Antibody mutations against a Mycoplasmopsis Smr domain protein

The target is an Smr domain-containing protein from Mycoplasmopsis, and the sequence used here may be just one domain of it.

Target sequence: MIMTKTIDLHKLNVEQATSKVILALSEAQEKKLTSLEIITGYGSGALRARTLELLESENLTYIEEGPMVIVYFFNNNEDENDDNFSDIEYQKKFQ

The site is mostly helical. One stretch, from Glu15 to Lys31, mixes hydrophobic residues such as Ile22 and Leu23 with polar and acidic ones. A second contributes Leu54, Ser57 and Glu58, and the loop residues Leu12 and Asn59 lie at the margins.

The binder is an antibody Fv, starting from these heavy and light chains: VH: QVQLQESGPGLVAPSQSLSITCTVSGFSLTSFAVNWVRQPPGKGLEWLGMILFSGGTYYNSALKSRLSISKDNSKSQVFLKMNSLHTDDTARYYCARLGADEWGYWGQGTTLTVSS VL: DIVLTQSPASLSASVGETVTITCRASGNIEGLLAWYQQKQGKSPQLLVYYASSLADGVPSRFSGSGSGTQYSLKINSLQPDDFGSYYCQHLVGLEVTFGGGTKLEIK

Computed backbone of the complex, before any changes:
């Protein structure tokens, strides 16, 4: 079952946004979400930059798509489809 | 069943170091952050620090110079070390897991007394 | 560096009464606030997260509200099991802050 959550960082300062991202990552792990969509806004603003730094420091896989950063959780699928699913997610990240 | 259990020395002299272990079960330390919180007798809750999924650590800025948090993912253990103990460090020490509902899972706590 | 100020510090009430506990933040926290209950001799238990969402298993007589810098926990129809201490909590960046607590005692 594909489970996705979206959070919106618009109008938050960098510290508020960091807090919201960490809470959402914890929820994603507990609820075994397949992805987390993070609305950071357009461009290379401070919210986006800090979000990417946090995701990279946590070794998480993500893609950037318009005003969004999309995080994928490969370990939340627990069978042989995880290998195939991980290959698909890898290709999406680098296309 | 998600469980956390703290274990520590109970009594320590001033100026010495504290080591407390949080042993967890029912979840992986590679997927969940763990926090340390203390409570002096009759007082409120004070956050000490956290260790994130990847092992990154963050500390209460007032205590950062004395604190160290580490973990062993394969043993399901999180470690709290605090140096240069004072009598004001006497408290009950808890570990807690950050989850979907924030901190829904806490250990029962272990008491530390710092006394000469 | 957000400071959470809880009031009152202590409160006496009777079973069946309704009480409200407040938490004021020194800056806008956008509803990123949790409430915990701690009964004597026990670990804290989560009641409310994101200002107004009830944690699983929490009776509906508990409710959280607020926005910006002002937040409240309301307990309707107090039961004997509700007496204890209550704490608000905020995650600020990667640092956690608790309020000073409110002790709720039986009258």

The prefixes H: and L: mark the binder's heavy and light chains, and residues without a prefix belong to the target. Numbering runs sequentially along each chain. All structures here are modeled, and every effect on binding is an estimate that no experiment has tested. Each step is made on the running best and compared with it.

1. Is this binder improved by H:F32T? It appears not; predicted binding worsens. H:Phe32, in CDR-H1, rests against the target's Gln29 and Glu30. The threonine variant has no dependable modeled pose, so its contacts are unknown, but a short side chain probably cannot cover the surface that the ring does.

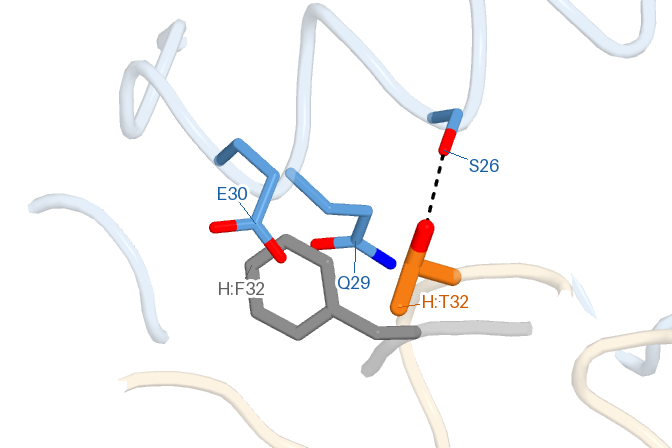
H:F32T beside Ser26, Gln29 and Glu30, with the old side chain gray, the new one orange and target residues blue. Each close-up shows one of several predicted models, with close polar atoms joined by dashes; only those that persist from model to model count as bonds in the text.

2. With H:L98F, is binding to the target tightened or loosened? Loosened, by the look of the prediction. H:Leu98 in CDR-H3 lies against Ser26, and with phenylalanine the complex cannot be placed reliably. Both side chains are hydrophobic, which suggests that the larger, flatter ring is the wrong shape for this spot.

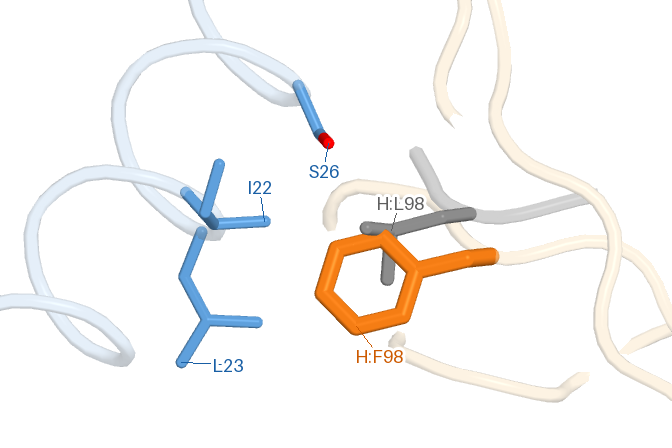
H:L98F with the target's Ile22, Leu23 and Ser26.

3. Give a verdict on H:S31Y/H:L98D: tighter, looser, or the same binding? Much looser, as modeled. H:Ser31 in CDR-H1 touches Gln29, and H:Leu98 touches Ser26; the variant's pose is too uncertain to read. Aspartate may suffer from bringing charge into a spot suited to leucine, but the tyrosine could also be responsible.

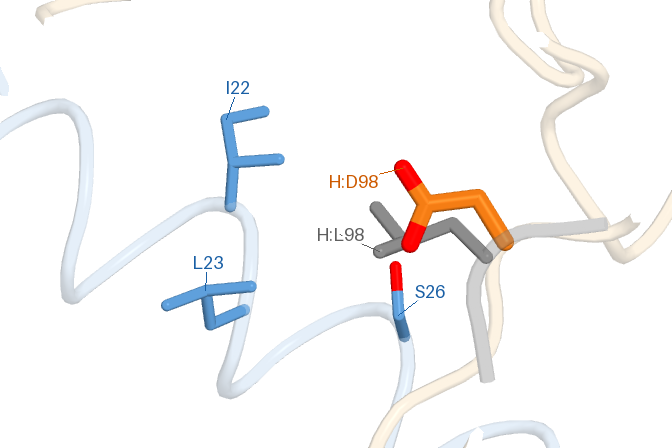
H:L98D overlaid on the earlier pose, near Ile22, Leu23 and Ser26.

4. Does H:G99N improve the binder? Apparently not; computed binding weakens. H:Gly99 in CDR-H3 only grazes Ser26, Glu27 and Glu30, and the asparagine version finds no convincing pose. Sparse contact need not mean spare room: glycine may let the loop lie close to the helix, or bend in a way other residues resist.

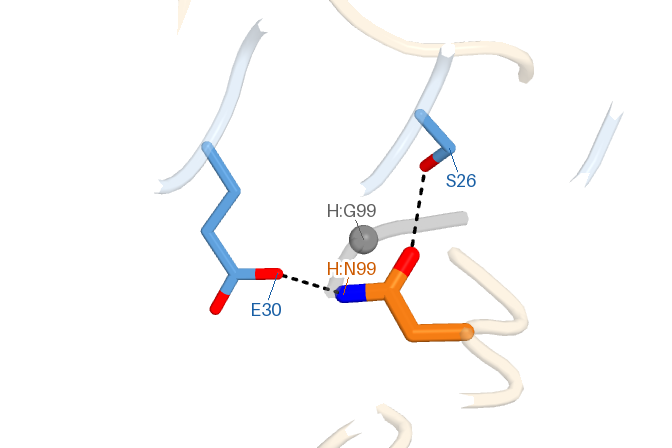
H:G99N with the target's Ser26 and Glu30.

5. Does H:G56T tighten binding or loosen it? It is predicted to tighten it greatly. H:Gly56 in CDR-H2 makes no lasting contact, whereas threonine hydrogen-bonds to Glu58. A hydroxyl is a natural donor for a carboxylate, and the branched side chain may also steady the loop. This variant becomes the running best.

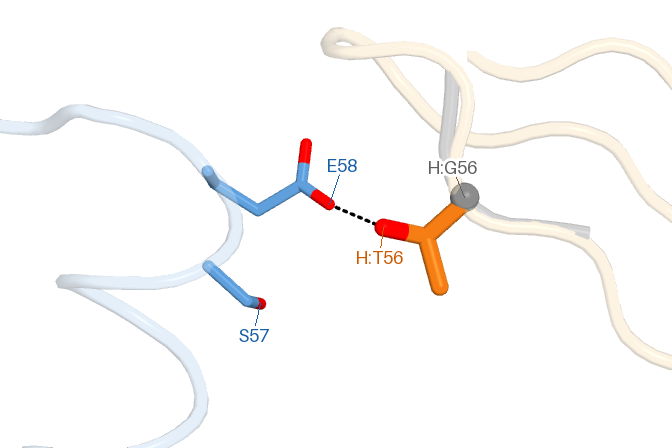
H:G56T in an overlay with the target's Ser57 and Glu58.

6. What is the verdict on H:S31T/H:S54D: tighter, looser, or the same? Far looser, in the prediction. H:Ser31 touches Gln29, while H:Ser54 in CDR-H2 hydrogen-bonds to the Ser57 backbone and to Glu58, against which it also packs. No trustworthy pose emerges for the pair. Repulsion between the new aspartate and Glu58 is a likely cause, though neither mutation is tested alone.

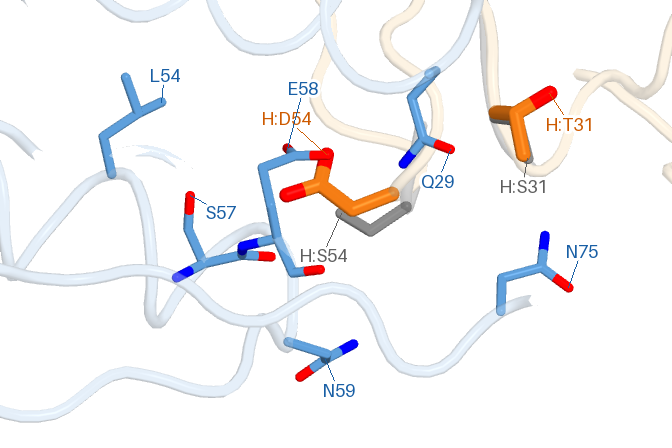
H:S31T/H:S54D overlaid on the earlier pose, near Gln29, Ser57, Glu58 and Asn59.

7. Is the binder improved by H:L52D/L:D56S? It appears not; modeled binding worsens sharply. H:Leu52 in CDR-H2 nestles against Ile22 and Glu58, while L:Asp56 in CDR-L2 has no regular partner on the target. The variant's placement is unresolved. Suspicion falls on the heavy-chain mutation, which puts an acid beside an acid, but the pairing prevents a firm assignment.

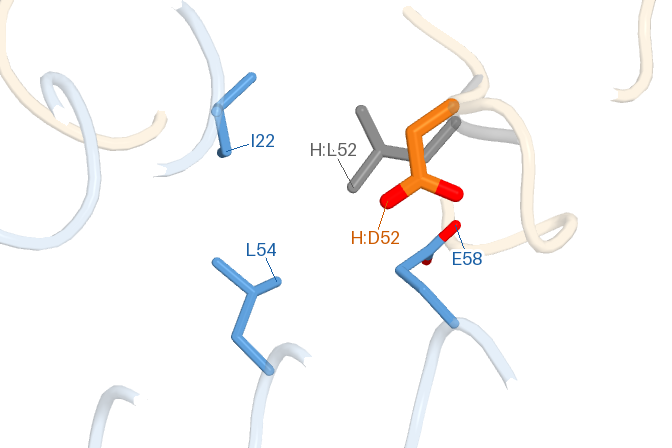
H:L52D overlaid on the earlier pose, near Ile22, Leu54 and Glu58.

8. With H:G99S/L:G93N, is binding tightened or loosened? Greatly loosened, going by the model. H:Gly99 skims the helix, and L:Gly93 in CDR-L3 uses its backbone to hydrogen-bond with Ser19 and the backbone of Glu15. With both glycines replaced, no reliable pose remains. Either side chain could obstruct such a close approach, and their effects cannot be separated.

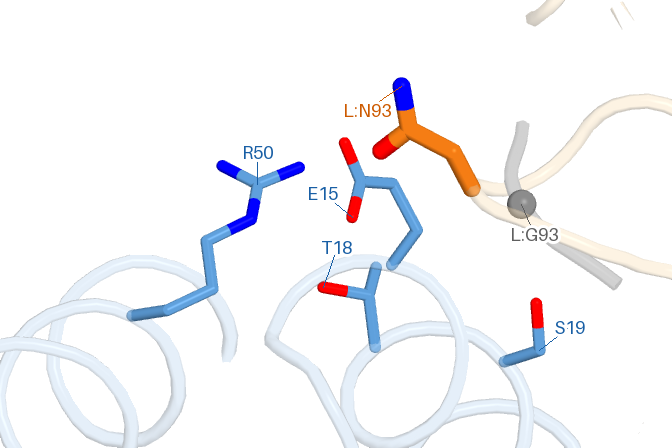
L:G93N with the target's Glu15, Thr18, Ser19 and Arg50.

9. Judge H:G99N again, now with H:Thr56 present: tighter, looser, or the same? Much looser, by prediction. The glycine's faint contact with Ser26, Glu27 and Glu30 again gives way to an uncertain pose. The gain in CDR-H2 evidently does not make up for disturbing CDR-H3.

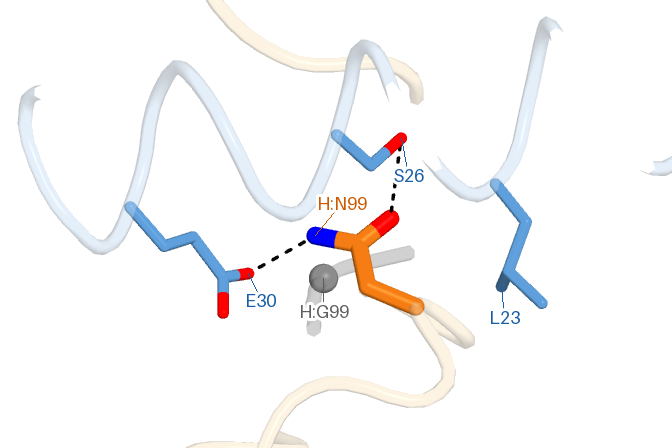
H:G99N with the target's Leu23, Ser26 and Glu30.

10. Is this binder improved by L:E30V? It appears so; predicted binding strengthens. L:Glu30 in CDR-L1 lies against Leu12. Valine keeps that contact and adds Gln16, while L:Val92 gains contact with Glu15. A small hydrophobic group plausibly suits leucine better than a carboxylate does, and removing negative charge may help against an acidic target. The running best now carries H:G56T/L:E30V.

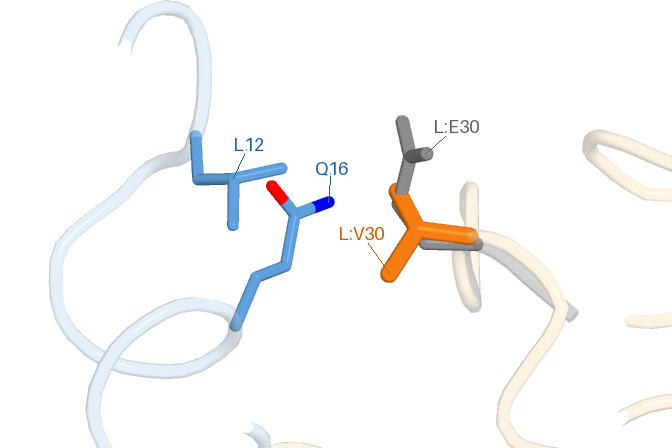
L:E30V with the target's Leu12 and Gln16.

11. Does H:G99R tighten or loosen the complex? It loosens it severely, as computed. The glycine just brushes Ser26 and Glu30, so arginine might seem well placed for a salt bridge, yet the model cannot settle on a pose. With asparagine also disfavored, limited space or loop geometry probably matters more here than charge.

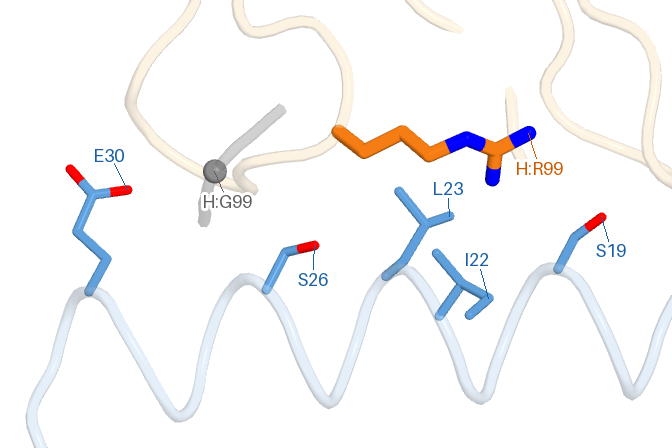
H:G99R overlaid on the earlier pose, near Ser19, Ile22, Leu23, Ser26 and Glu30.

12. Give a verdict on H:A100S: tighter, looser, or the same? About the same, in the model. H:Ala100 in CDR-H3 packs against Glu27 and Glu30, and its backbone hydrogen-bonds to Glu30. Serine keeps the Glu27 contact and the backbone bond, trading its packing on Glu30 for a side-chain hydrogen bond. Elsewhere, H:Phe32 loses Gln29, H:Leu52 loses Ile22 and H:Phe53 loses Glu58. Gains and losses seem to cancel, and alanine stays.

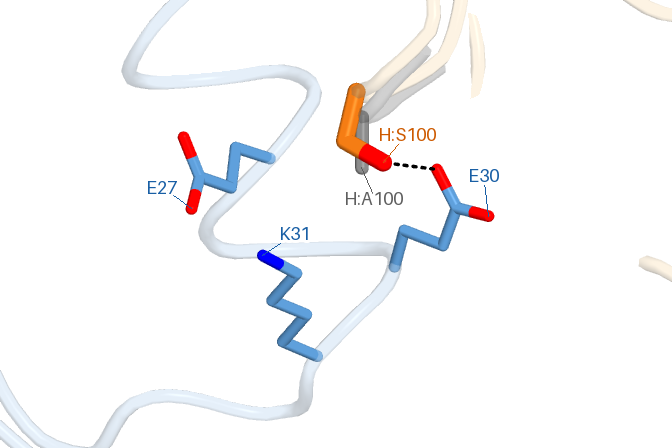
H:A100S with the target's Glu27, Glu30 and Lys31.

13. Is the binder improved by H:S54A/L:V92I? It appears so; computed binding tightens. H:Ala54 gives up the serine's side-chain hydrogen bonding at Ser57 and Glu58, but keeps its backbone bond and packing with Glu58. In CDR-L3, L:Val92 touches Glu15 and Gln16, and isoleucine retains only Gln16. Meanwhile H:Phe53 gains Ser26 and Gln29, the H:Gly55 backbone bonds to Glu58, and H:Phe32 loses Gln29. CDR-H2 may be seating better, although neither mutation can be credited alone. Both join the running best.

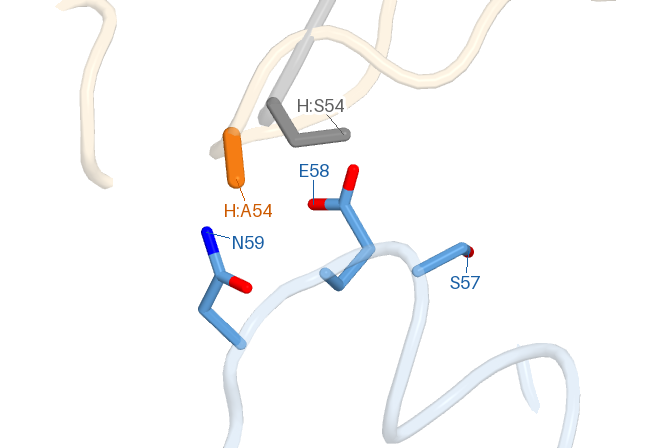
H:S54A with the target's Ser57, Glu58 and Asn59.

14. With H:S31D, is binding tightened or loosened? Seemingly neither, in the prediction. Serine rests on Gln29, and aspartate makes only glancing contact with it. That contact seems to contribute little, which hints that the partner mutations drive the losses in steps 3 and 6, although tyrosine and threonine are never tested alone. Serine is kept.

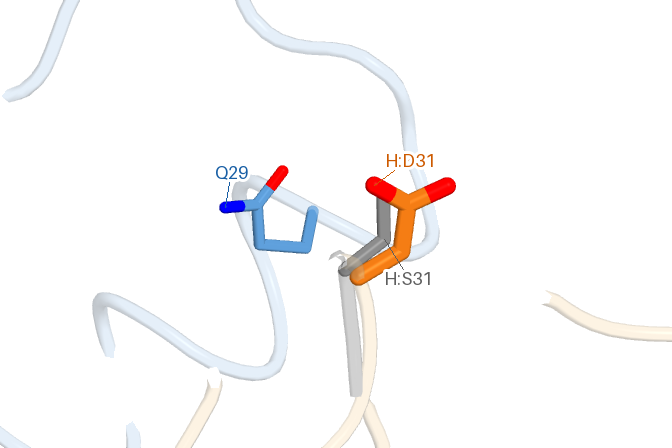
H:S31D with the target's Gln29.

15. What about H:L52E: tighter, looser, or the same? Far looser, as modeled. Leucine packs against Glu58; glutamate does too, but brings a like charge close to it. H:Gly55 loses its backbone bond to Glu58, H:Thr56 its bond to Ser57, and H:Phe53 its contact with Ser26. New contacts, from H:Phe53 to Leu60 and from the L:Ile92 backbone to Ser19, do not compensate. Repulsion probably unsettles CDR-H2, a reading that also fits the aspartate in step 7. Leucine stays.

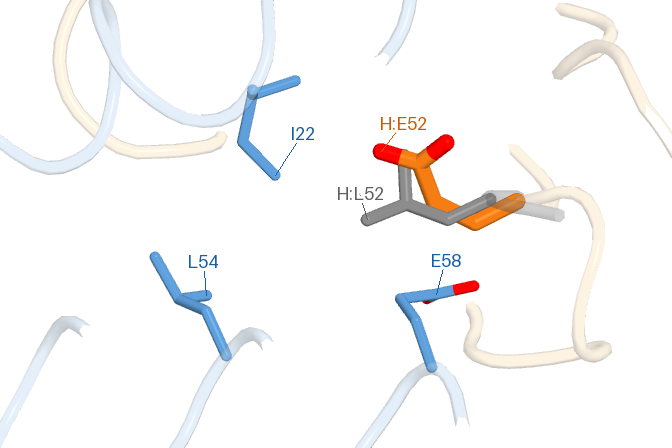
H:L52E with the target's Ile22, Leu54 and Glu58.

16. Is the present running best improved by H:A100S? It appears not; predicted binding hardly changes. Serine again swaps packing against Glu30 for a hydrogen bond, keeping the backbone bond and the Glu27 contact. This time L:Leu32 loses touch with Ser19. A new hydrogen bond can be worth little when its partners must give up water to form it, and alanine remains.

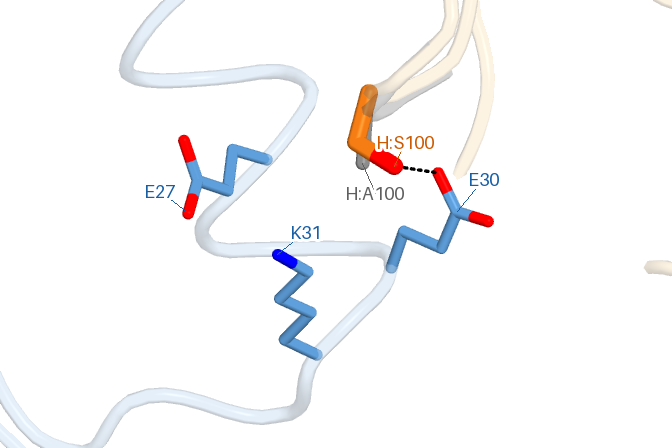
H:A100S in this later design, with Glu27, Glu30 and Lys31.

17. Does L:A55V tighten binding or loosen it? Neither, as far as the model shows. This CDR-L2 position has no persistent target contact with either side chain. H:Glu102 picks up Leu23 and L:Leu91 packs against Ser19, but these indirect shifts bring no clear benefit, so the mutation is left behind.

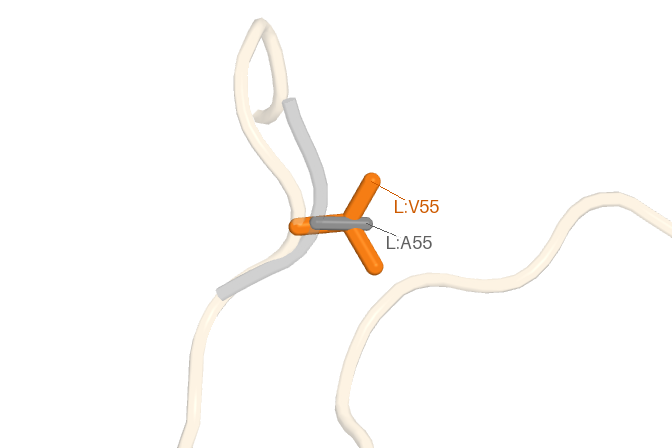
L:A55V, with no target residue near enough to be drawn.

18. Give a verdict on L:Y50L: tighter, looser, or the same? Much the same, by prediction. L:Tyr50 in CDR-L2 leans on Leu23, which leucine scarcely reaches. The ring's contact seems dispensable, perhaps because other light-chain residues also cover Leu23. Tyrosine is retained.

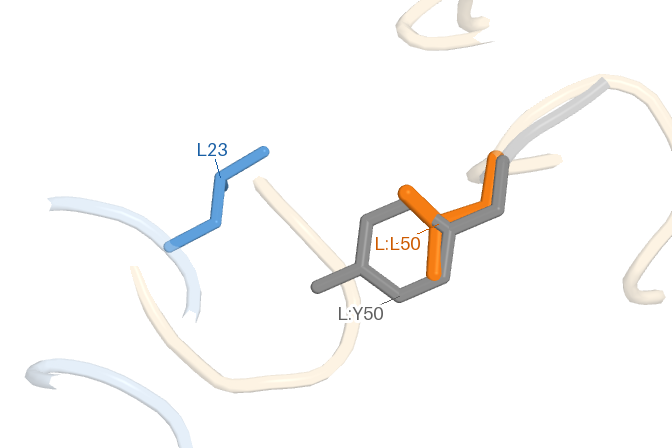
L:Y50L with the target's Leu23.

The best design overall is the one from step 13, carrying H:S54A/H:G56T/L:E30V/L:V92I. It is predicted to bind far better than the starting antibody, and its interface is modeled with confidence.

Final sequences: VH: QVQLQESGPGLVAPSQSLSITCTVSGFSLTSFAVNWVRQPPGKGLEWLGMILFAGTTYYNSALKSRLSISKDNSKSQVFLKMNSLHTDDTARYYCARLGADEWGYWGQGTTLTVSS VL: DIVLTQSPASLSASVGETVTITCRASGNIVGLLAWYQQKQGKSPQLLVYYASSLADGVPSRFSGSGSGTQYSLKINSLQPDDFGSYYCQHLIGLEVTFGGGTKLEIK

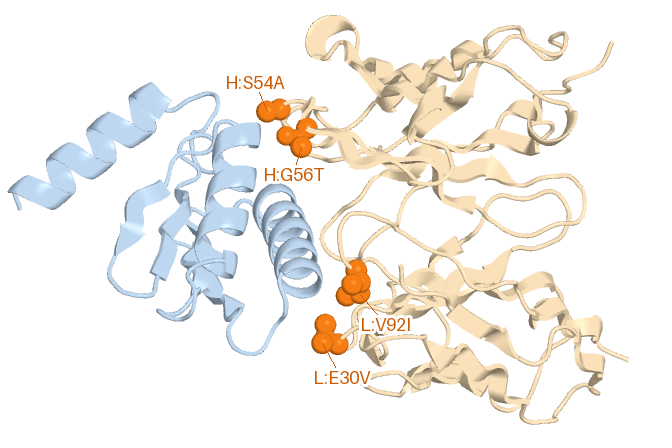
The whole final complex, with the target pale blue, the binder pale orange and the side chains that differ from the start as orange spheres.

So what does this target want from a binder? Around Ser57 and Glu58, the predictions favor an uncharged CDR-H2 rich in hydrogen-bond donors. H:Thr56 supplies a hydroxyl and the largest modeled gain from a single mutation, while the backbone from H:Phe53 to H:Thr56 bonds to Glu58. Leucine suits H:52, alanine is accommodated at H:54, and the H:Phe53 ring lies across Leu25, Ser26 and Gln29.

From Ser26 to Glu30, they favor keeping the ring of H:Phe32, the aliphatic H:Leu98 and glycine at H:99, with either alanine or serine at H:100. H:Arg97 forms a salt bridge with Glu30, though its contribution is never tested. Near Leu12 and Gln16, the small hydrophobic L:Val30 is preferred to glutamate, with L:Ile92 packing alongside on Gln16. The backbones of L:Leu91 and L:Gly93 hold Ser19, and the glycine also bonds to Glu15. H:31, L:50 and L:55 each tolerate the single substitution tried, without gain.

Above all, the predictions argue against acidic side chains next to Glu58, against adding a side chain at H:99, and against shrinking H:Phe32 or enlarging H:Leu98.